# Optimising a nanobody against a YozE SAM-like domain-containing protein

One tryptophan dominated the recognition site studied here, meeting more of the binder than any other residue of the target. The target was the YozE SAM-like domain-containing protein from Candidatus Collierbacteria, and the binder was a nanobody, a single antibody domain that recognises its partner mainly through three loops, CDR1 to CDR3. Every structure and every outcome below was computed by a predictive model; none has been tested at the bench.

Target sequence: MSDLDYLNFSTDLKRIALWLADGNEPLADKFIEINKRKFENDNRVVGKKKVGEWLRRVSEYKARGWKSAEDALTLSVLLKNRFTL
Starting nanobody sequence: QVQLQESGGGLVQAGGSLRLSCAASGRTDSLAMMGWFRQAPGKEREFVAAVSRKRGSTYYADSVKGRFTISRDNAKNTVFLQMNSLKPEDTAVYYCAGFEVDPNDDEITFYGYWGKGTQVTVSS

Residues were numbered sequentially along each chain. The tryptophan was Trp66 of the target, and around it lay small helical residues (Ala17, Ala21, Ala69), the greasy Leu18 and Leu73, and charged residues including Lys14, Asp22, Glu25 and Glu70. In the starting model, Met33, Phe37, Ala50, Ala97 and Phe99 of the binder all contacted Trp66. Ile108 and Phe110 of CDR3 covered the greasy patch beside it. At the other edge, Arg55, Ser57 and Tyr59 of CDR2 met the target's loop at Gly23 and Asn24 and the nearby Glu25. Swaps were tried one mutant at a time, each on the current lead, which was replaced only when a mutant was predicted to be better.

## 1. p.Gly35Asp, p.Asp105Arg and p.Ile108Phe

This mutant carried three swaps. Gly35, in CDR1, made only marginal contact with the target's Trp66, and Asp105, in CDR3, was similarly peripheral to Lys14. Ile108, also in CDR3, was properly engaged, lying against Lys14, Leu18 and Leu73.

Predicted affinity for the target after the three swaps was greatly reduced, and the starting design remained the current lead. The model could not place the mutant with confidence, so no new contacts could be read. One possible contributor was arginine's positive charge near the like-charged Lys14, but the swaps were not separated.

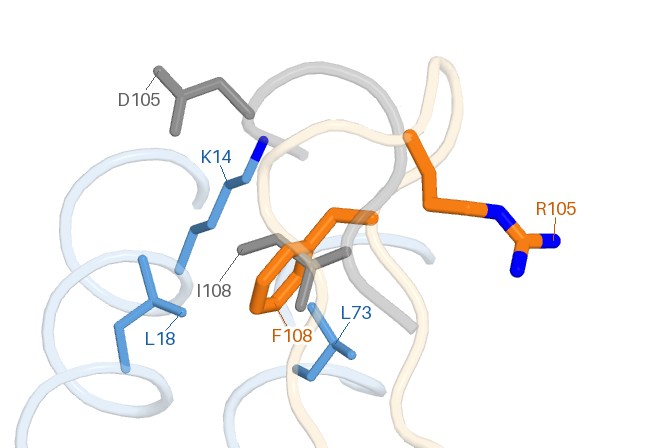
Close-up of p.Ile108Phe and p.Asp105Arg, with the old side chains in gray, the new ones in orange and the target's Lys14, Leu18 and Leu73 in blue. Throughout, dashed lines are the polar contacts of just the one model drawn; the text counts only contacts that most of the models share.

## 2. p.Gly35Tyr

Here position 35 was changed alone. Glycine, which has no side chain beyond a hydrogen, had only grazed the target's Trp66, and tyrosine brought a large aromatic ring to the same place.

The swap left the binder's predicted hold on the target far looser than the current lead's, and the lead was kept. Again no binding arrangement was predicted with confidence. The likely reason was size: a bulky ring may not have been accommodated where glycine had been.

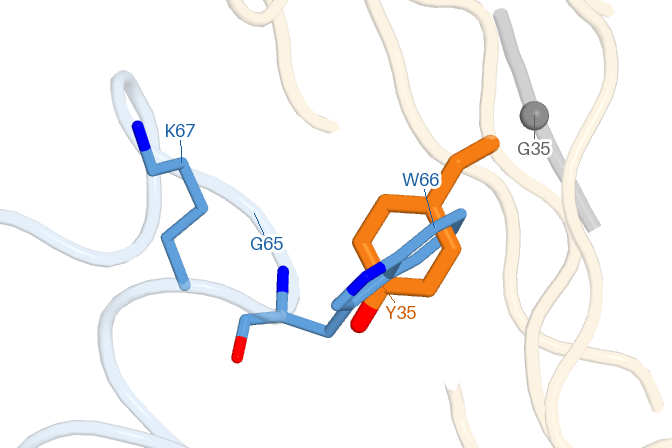
Close-up of p.Gly35Tyr, laid onto the earlier design's pose, with the target's Gly65, Trp66 and Lys67.

## 3. p.Phe99Leu

Phe99, in CDR3, lay against Ala21, Trp66, Ala69 and Glu70 of the target. The swap replaced its flat aromatic ring with a smaller, branched and still greasy side chain.

Mutant p.Phe99Leu against the current lead: predicted better. It became the new lead, with Leu99 carried forward. Leu99 kept Ala21 and Trp66 but gave up Ala69 and Glu70, while the neighbouring Phe110 gained contact with Ala21. The smaller side chain may have let Phe110 settle more favourably, though the contacts alone did not clearly account for the gain.

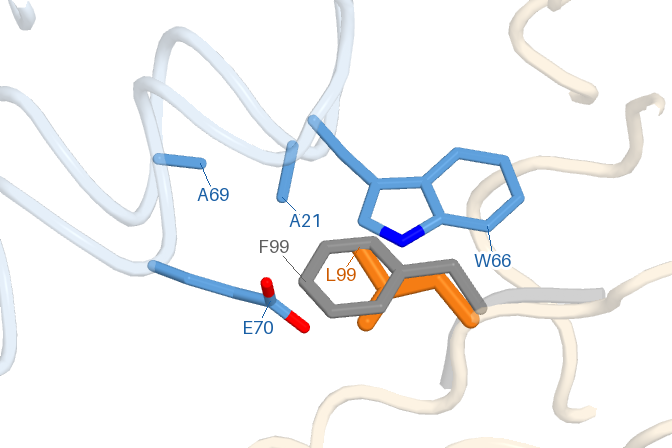
Close-up of p.Phe99Leu, with the target's Ala21, Trp66, Ala69 and Glu70.

## 4. p.Tyr59Phe

Tyr59, in CDR2, hydrogen-bonded to the target's Glu25 and also lay against Glu25, Tyr61 and Lys62. Phenylalanine retained the ring but lacked the hydroxyl group.

On p.Tyr59Phe, the note was that predicted binding went down, and the lead stayed as it was. Phe59 still touched Glu25, Tyr61 and Lys62, and Ser57 gained contact with Gly23, but the hydrogen bond to Glu25 was gone. Its loss was the probable cause, since the ring's own contacts survived.

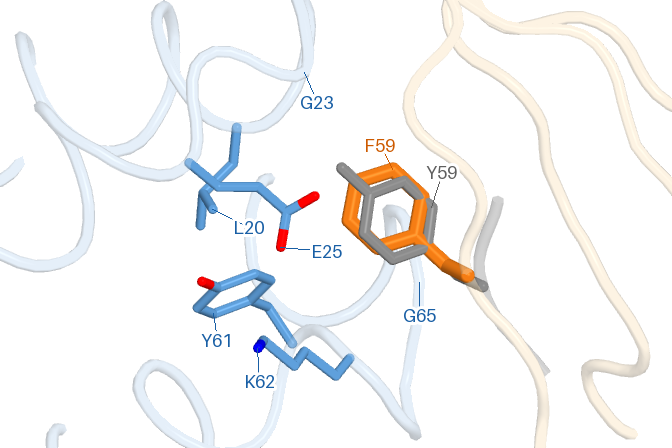
Close-up of p.Tyr59Phe, with the target's Leu20, Gly23, Glu25, Tyr61, Lys62 and Gly65.

## 5. p.Met33Gln

Met33, in CDR1, made greasy contact with Ala21 and Trp66 of the target. Glutamine is of similar length but ends in a polar amide.

Predicted affinity for the target after p.Met33Gln was improved, and Gln33 joined Leu99 in the new lead. The side chain of Gln33 formed hydrogen bonds to the backbone of Leu20 and Ala21 while still touching Ala21 and Trp66. The amide probably helped by adding polar bonds without surrendering the contacts methionine had made.

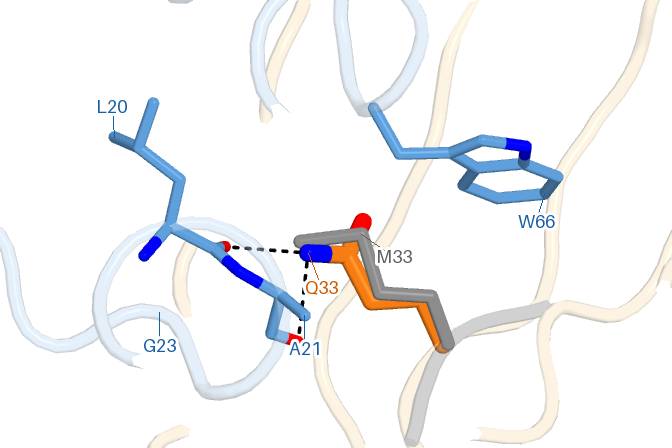
Close-up of p.Met33Gln, with the target's Leu20, Ala21, Gly23 and Trp66.

## 6. p.Tyr59Met

Position 59 was changed again, with the tyrosine still bonded to Glu25 and resting against Glu25, Tyr61 and Lys62 of the target. Methionine offered a flexible, greasy chain with neither ring nor hydroxyl.

The swap made the binder's predicted hold on the target much looser than the current lead's, so Tyr59 was retained. Met59 touched only Glu25. The backbone of Asp106 gained a hydrogen bond to Lys14, but this evidently did not compensate. Losing both the hydroxyl and the broad aromatic surface probably explained the drop.

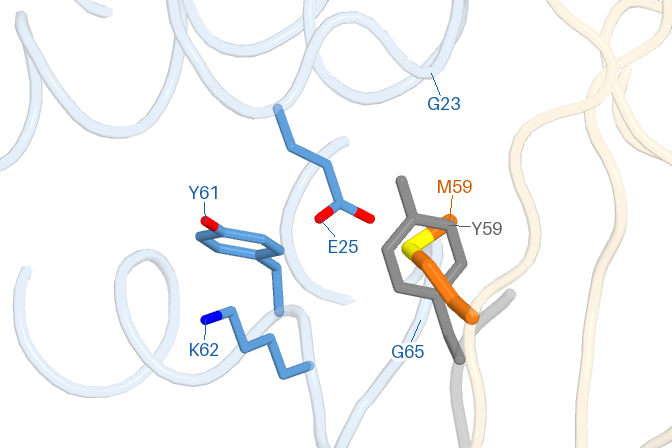
Close-up of p.Tyr59Met, with the target's Gly23, Glu25, Tyr61, Lys62 and Gly65.

## 7. p.Gln33Arg, p.Asp105Gly and p.Ile108Leu

Three swaps were combined. Gln33 held the backbone of Leu20 and Ala21 and touched Ala21 and Trp66; Asp105 sat at the margin near Lys14; Ile108 rested on Lys14, Leu18 and Leu73 of the target.

The triple mutant against the current lead: predicted much worse. The lead was unchanged, and no reliable placement of the mutant emerged. Arginine is larger than glutamine and charged, which may have disturbed the fit at position 33, but the result could not be assigned to any one swap.

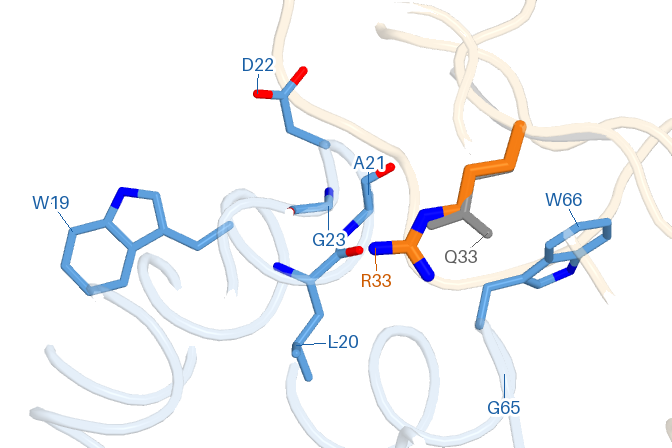
Close-up of p.Gln33Arg, laid onto the earlier design's pose, with the target's Trp19, Leu20, Ala21, Asp22, Gly23, Gly65 and Trp66.

## 8. p.Tyr59Leu

Leucine was tried at position 59, where tyrosine bonded to Glu25 and covered Glu25, Tyr61 and Lys62 of the target. The swap kept a greasy side chain but removed the ring and the hydroxyl.

For p.Tyr59Leu, predicted binding went down sharply, and tyrosine was kept in the lead. Leu59 still met Tyr61 and Lys62 but no longer reached Glu25, and the backbone pairing between the binder's Tyr60 and the target's Lys62 was also lost. Greasiness alone was apparently no substitute for a side chain both aromatic and polar.

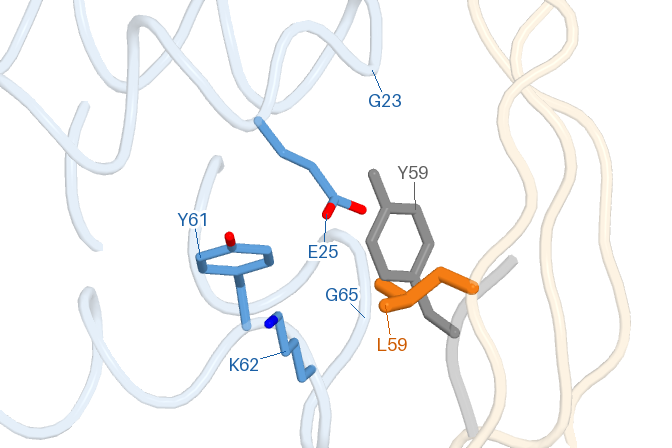
Close-up of p.Tyr59Leu, with the target's Gly23, Glu25, Tyr61, Lys62 and Gly65.

## 9. p.Leu99Ile, p.Pro103Leu and p.Phe110Ala

All three swaps lay in CDR3. Leu99 contacted Ala21 and Trp66, Pro103 was marginal to Leu18, and Phe110 covered Ala17, Ala21, Ala69, Glu70 and Leu73 of the target.

Predicted affinity for the target after these swaps was reduced, and the lead stood. Ile99 touched Trp66 and Glu70, Leu103 had no lasting contact, and Ala110 was left with a marginal one to Leu73. Ala32 and Val101 gained contact with Ala21, and the backbone of Asp106 bonded to Lys14. The stripping of greasy surface from position 110 was a plausible cause, though not an isolated one.

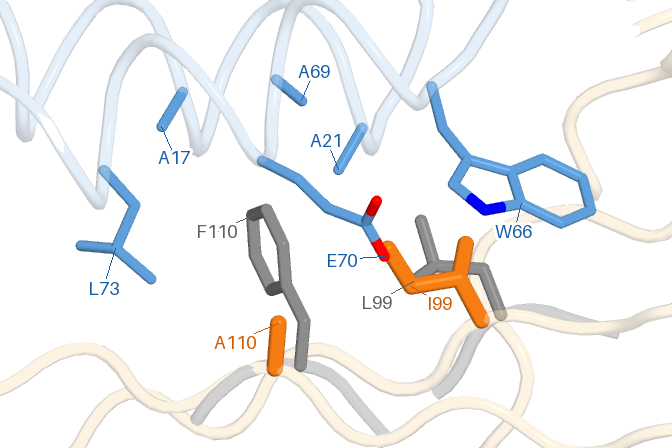
Close-up of p.Phe110Ala and p.Leu99Ile, with the target's Ala17, Ala21, Trp66, Ala69, Glu70 and Leu73.

## 10. p.Arg55Tyr, p.Ser57Asn and p.Gly112Thr

Two swaps fell in CDR2 and one in CDR3. Arg55 lay against Gly23 and Asn24 of the target, the side chain of Ser57 hydrogen-bonded to the backbone of Gly23, and Gly112 had no lasting contact.

The three swaps together left the binder's predicted hold on the target tighter than the current lead's, and all were carried forward. Tyr55 touched Asp22, Gly23 and Asn24. Asn57 touched Gly23 without the earlier hydrogen bond, Thr112 gained one to Trp66, and Gln33 lost its looser contact with Ala21. The wider reach of Tyr55 and the new bond from Thr112 may both have helped, but their shares were not resolved.

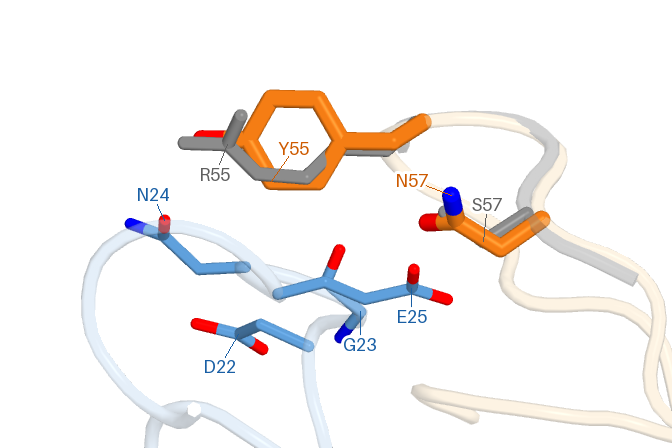
Close-up of p.Arg55Tyr and p.Ser57Asn, with the target's Asp22, Gly23, Asn24 and Glu25.

## 11. p.Tyr55Thr

The new Tyr55, which lay against Asp22, Gly23 and Asn24 of the target, was exchanged for threonine, a much smaller side chain that keeps a hydroxyl.

Mutant p.Tyr55Thr against the current lead: predicted equivalent. The lead kept Tyr55. Thr55 hydrogen-bonded to the backbone of Gly23 and touched that residue alone. Nearby, Lys54 formed a salt bridge with Asp22, and Asn57 exchanged its contact with Gly23 for a hydrogen bond to that residue's backbone. These polar gains probably offset the lost aromatic surface.

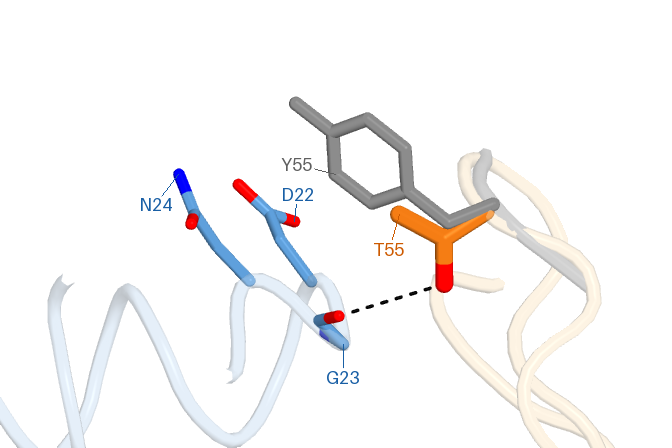
Close-up of p.Tyr55Thr, with the target's Asp22, Gly23 and Asn24.

## 12. p.Asn57Asp, p.Leu99Ile and p.Phe110Tyr

Asn57 touched the target's Gly23, Leu99 met Ala21 and Trp66, and Phe110 covered Ala17, Ala21, Ala69, Glu70 and Leu73. The swaps added a negative charge, reshaped a greasy side chain and added a hydroxyl, respectively.

With all three in place, predicted binding went down by a wide margin, and the lead was retained. Tyr110 kept its predecessor's contacts and bonded to the backbone of Ala17, while Tyr59 gained Gly65. Against that, Ile99 kept only Trp66, Thr112 lost its bond to Trp66, and Asp57 sat close to Glu25. Repulsion between those two negative charges was a likely contributor, though the swaps were not tested apart.

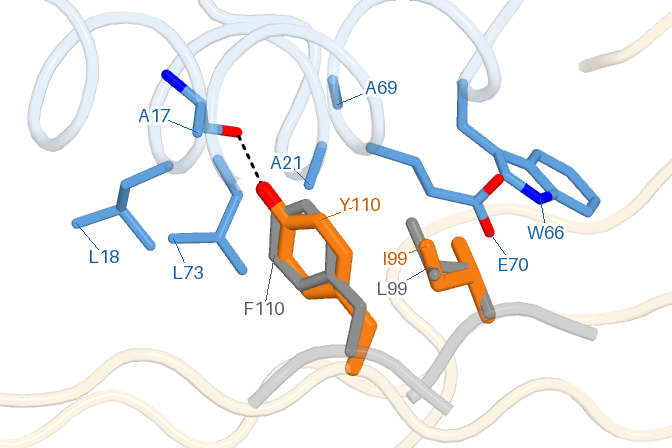
Close-up of p.Phe110Tyr and p.Leu99Ile, with the target's Ala17, Leu18, Ala21, Trp66, Ala69, Glu70 and Leu73.

## 13. p.Ala32Lys

Ala32, in CDR1, made only slight contact with Ala21 and Asp22 of the target. Lysine brought a long, positively charged side chain towards the acidic Asp22.

Predicted affinity for the target after p.Ala32Lys was unchanged, and alanine stayed in the lead. Lys32 did form a salt bridge with Asp22. The benefit may have been cancelled by the cost of drawing both charges away from water.

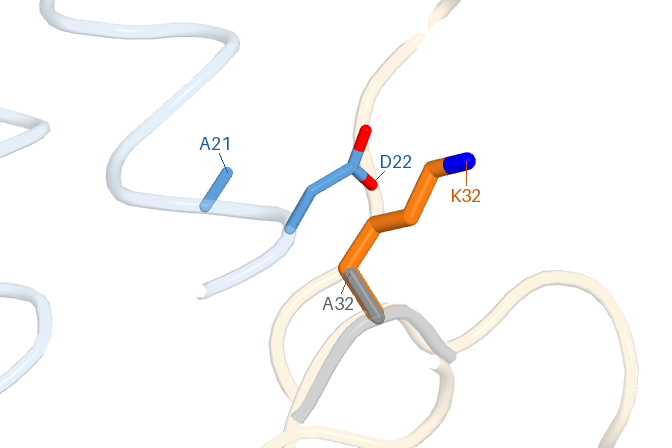
Close-up of p.Ala32Lys, with the target's Ala21 and Asp22.

## 14. p.Phe110Leu

Phe110 was tested alone. It covered Ala17, Ala21, Ala69, Glu70 and Leu73 of the target, and leucine offered a smaller greasy side chain without the ring.

The swap left the binder's predicted hold on the target much as it was in the current lead, which kept phenylalanine. Leu110 lost Ala17 and Ala21 but held Ala69, Glu70 and Leu73. Enough greasy surface probably remained to cover the patch.

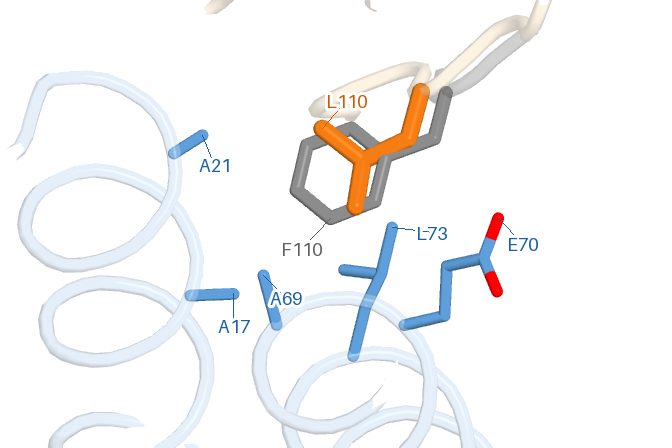
Close-up of p.Phe110Leu, with the target's Ala17, Ala21, Ala69, Glu70 and Leu73.

## 15. p.Leu99Phe

This swap restored the original phenylalanine at position 99, now beside Gln33, Tyr55, Asn57 and Thr112. Leu99 touched Ala21 and Trp66 of the target.

Mutant p.Leu99Phe against the current lead: predicted equivalent. Leucine was kept. Phe99 regained Ala69 and Glu70 alongside Ala21 and Trp66, yet the wider contact brought no predicted gain. Leucine's earlier advantage seemed to depend on the surrounding sequence; the contacts did not show why.

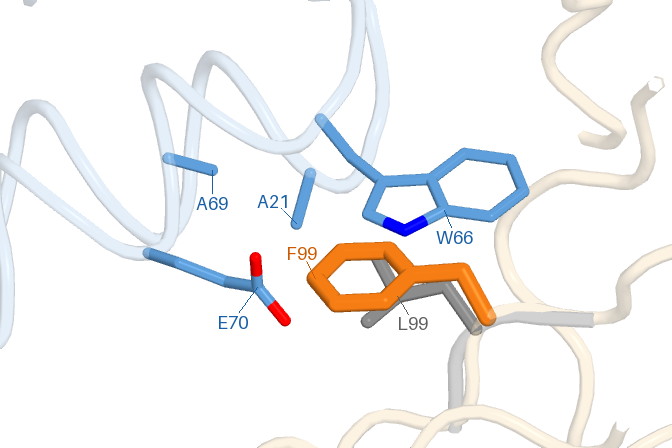
Close-up of p.Leu99Phe, with the target's Ala21, Trp66, Ala69 and Glu70.

## 16. p.Met34Tyr, p.Leu99Arg and p.Phe110Thr

Met34, in CDR1, was marginal to the target's Trp66. Leu99 met Ala21 and Trp66, and Phe110 covered Ala17, Ala21, Ala69, Glu70 and Leu73.

For this triple mutant, predicted binding fell steeply, and the lead was unchanged. No trustworthy pose was obtained. Placing a charged and a small polar side chain where two greasy ones had been probably weakened the centre of the interface, although the part played by Tyr34 remained unknown.

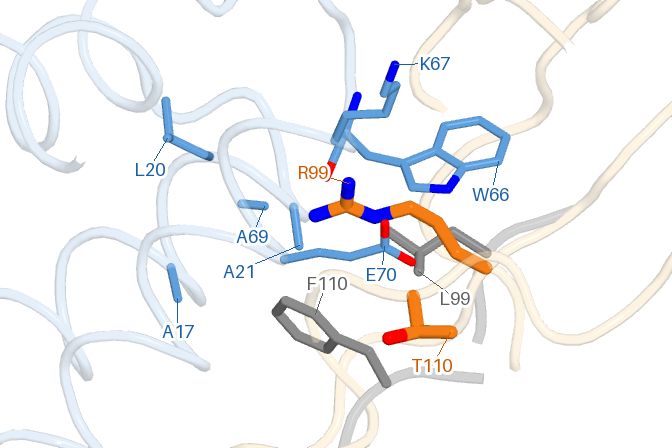
Close-up of p.Phe110Thr and p.Leu99Arg, laid onto the earlier design's pose, with the target's Ala17, Leu20, Ala21, Trp66, Lys67, Ala69 and Glu70.

## 17. p.Ala32Thr

Ala32, still only grazing Ala21 and Asp22 of the target, was replaced by threonine, which is slightly larger and carries a hydroxyl.

Predicted affinity for the target after p.Ala32Thr was unchanged, and the lead kept alanine. The side chain of Thr32 hydrogen-bonded to the backbone of Ala21, while Asn57 lost its contact with Gly23. The gain and the loss may have balanced.

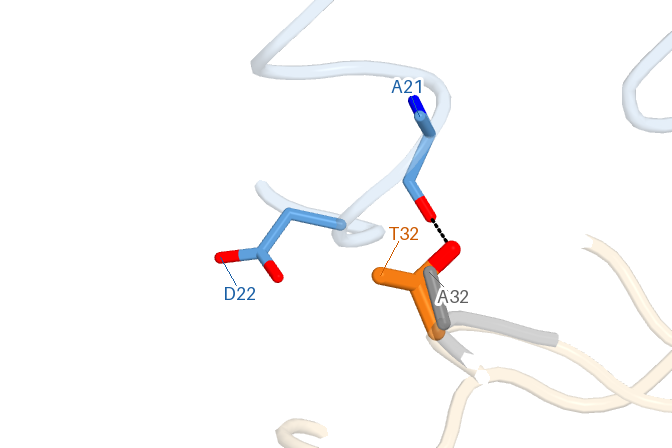
Close-up of p.Ala32Thr, with the target's Ala21 and Asp22.

## The final design

The best design overall was the one carrying p.Met33Gln, p.Arg55Tyr, p.Ser57Asn, p.Phe99Leu and p.Gly112Thr. It was predicted to bind far better than the starting nanobody, with a confidently modelled interface.

Final nanobody sequence: QVQLQESGGGLVQAGGSLRLSCAASGRTDSLAQMGWFRQAPGKEREFVAAVSRKYGNTYYADSVKGRFTISRDNAKNTVFLQMNSLKPEDTAVYYCAGLEVDPNDDEITFYTYWGKGTQVTVSS

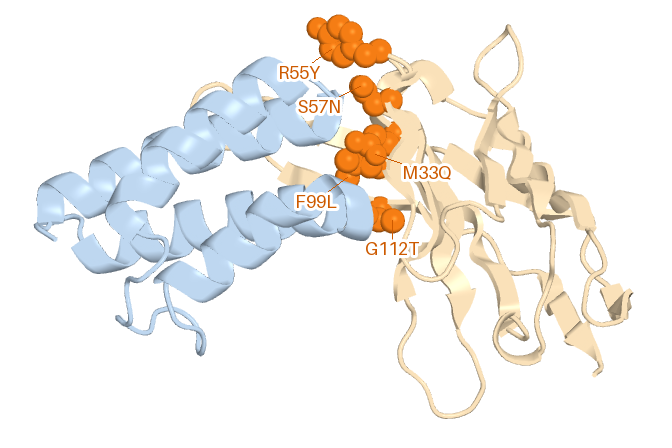
The whole final complex, with the target in pale blue, the binder in pale orange and the side chains that differ from the start as orange spheres.

## What this target wanted from a binder

The predictions favoured a greasy centre bordered by well-placed polar groups. Around the target's Trp66 and Ala21, position 99 suited leucine or, in the later background, phenylalanine; isoleucine and arginine appeared there only in combinations that fared worse. Position 110 called for a sizeable greasy side chain, phenylalanine or leucine. Alanine, threonine and tyrosine there all belonged to weaker combinations, so their individual effects remained uncertain. Ile108 was best left alone on present evidence, since both replacements came in failed combinations.

Tyr59 was the clearest requirement. Phenylalanine, methionine and leucine were each tested alone and each predicted to be worse, which favoured a side chain with both an aromatic ring and a hydroxyl facing Glu25. Position 33 favoured glutamine, which could bond to the backbone of Leu20 and Ala21. Position 35 favoured glycine, and a large side chain there was best avoided.

The edge near Asp22 and Gly23 was more forgiving: tyrosine and threonine were equivalent at position 55, as were alanine, lysine and threonine at position 32. Asparagine at 57 and threonine at 112 came with an improved combination, so their separate worth was unproven. A negative charge at 57, close to Glu25, was a reasonable thing to avoid. Phe37, Phe47, Ala50, Tyr60 and Ala97 also lined the modelled interface but were never varied, and keeping them was the cautious choice.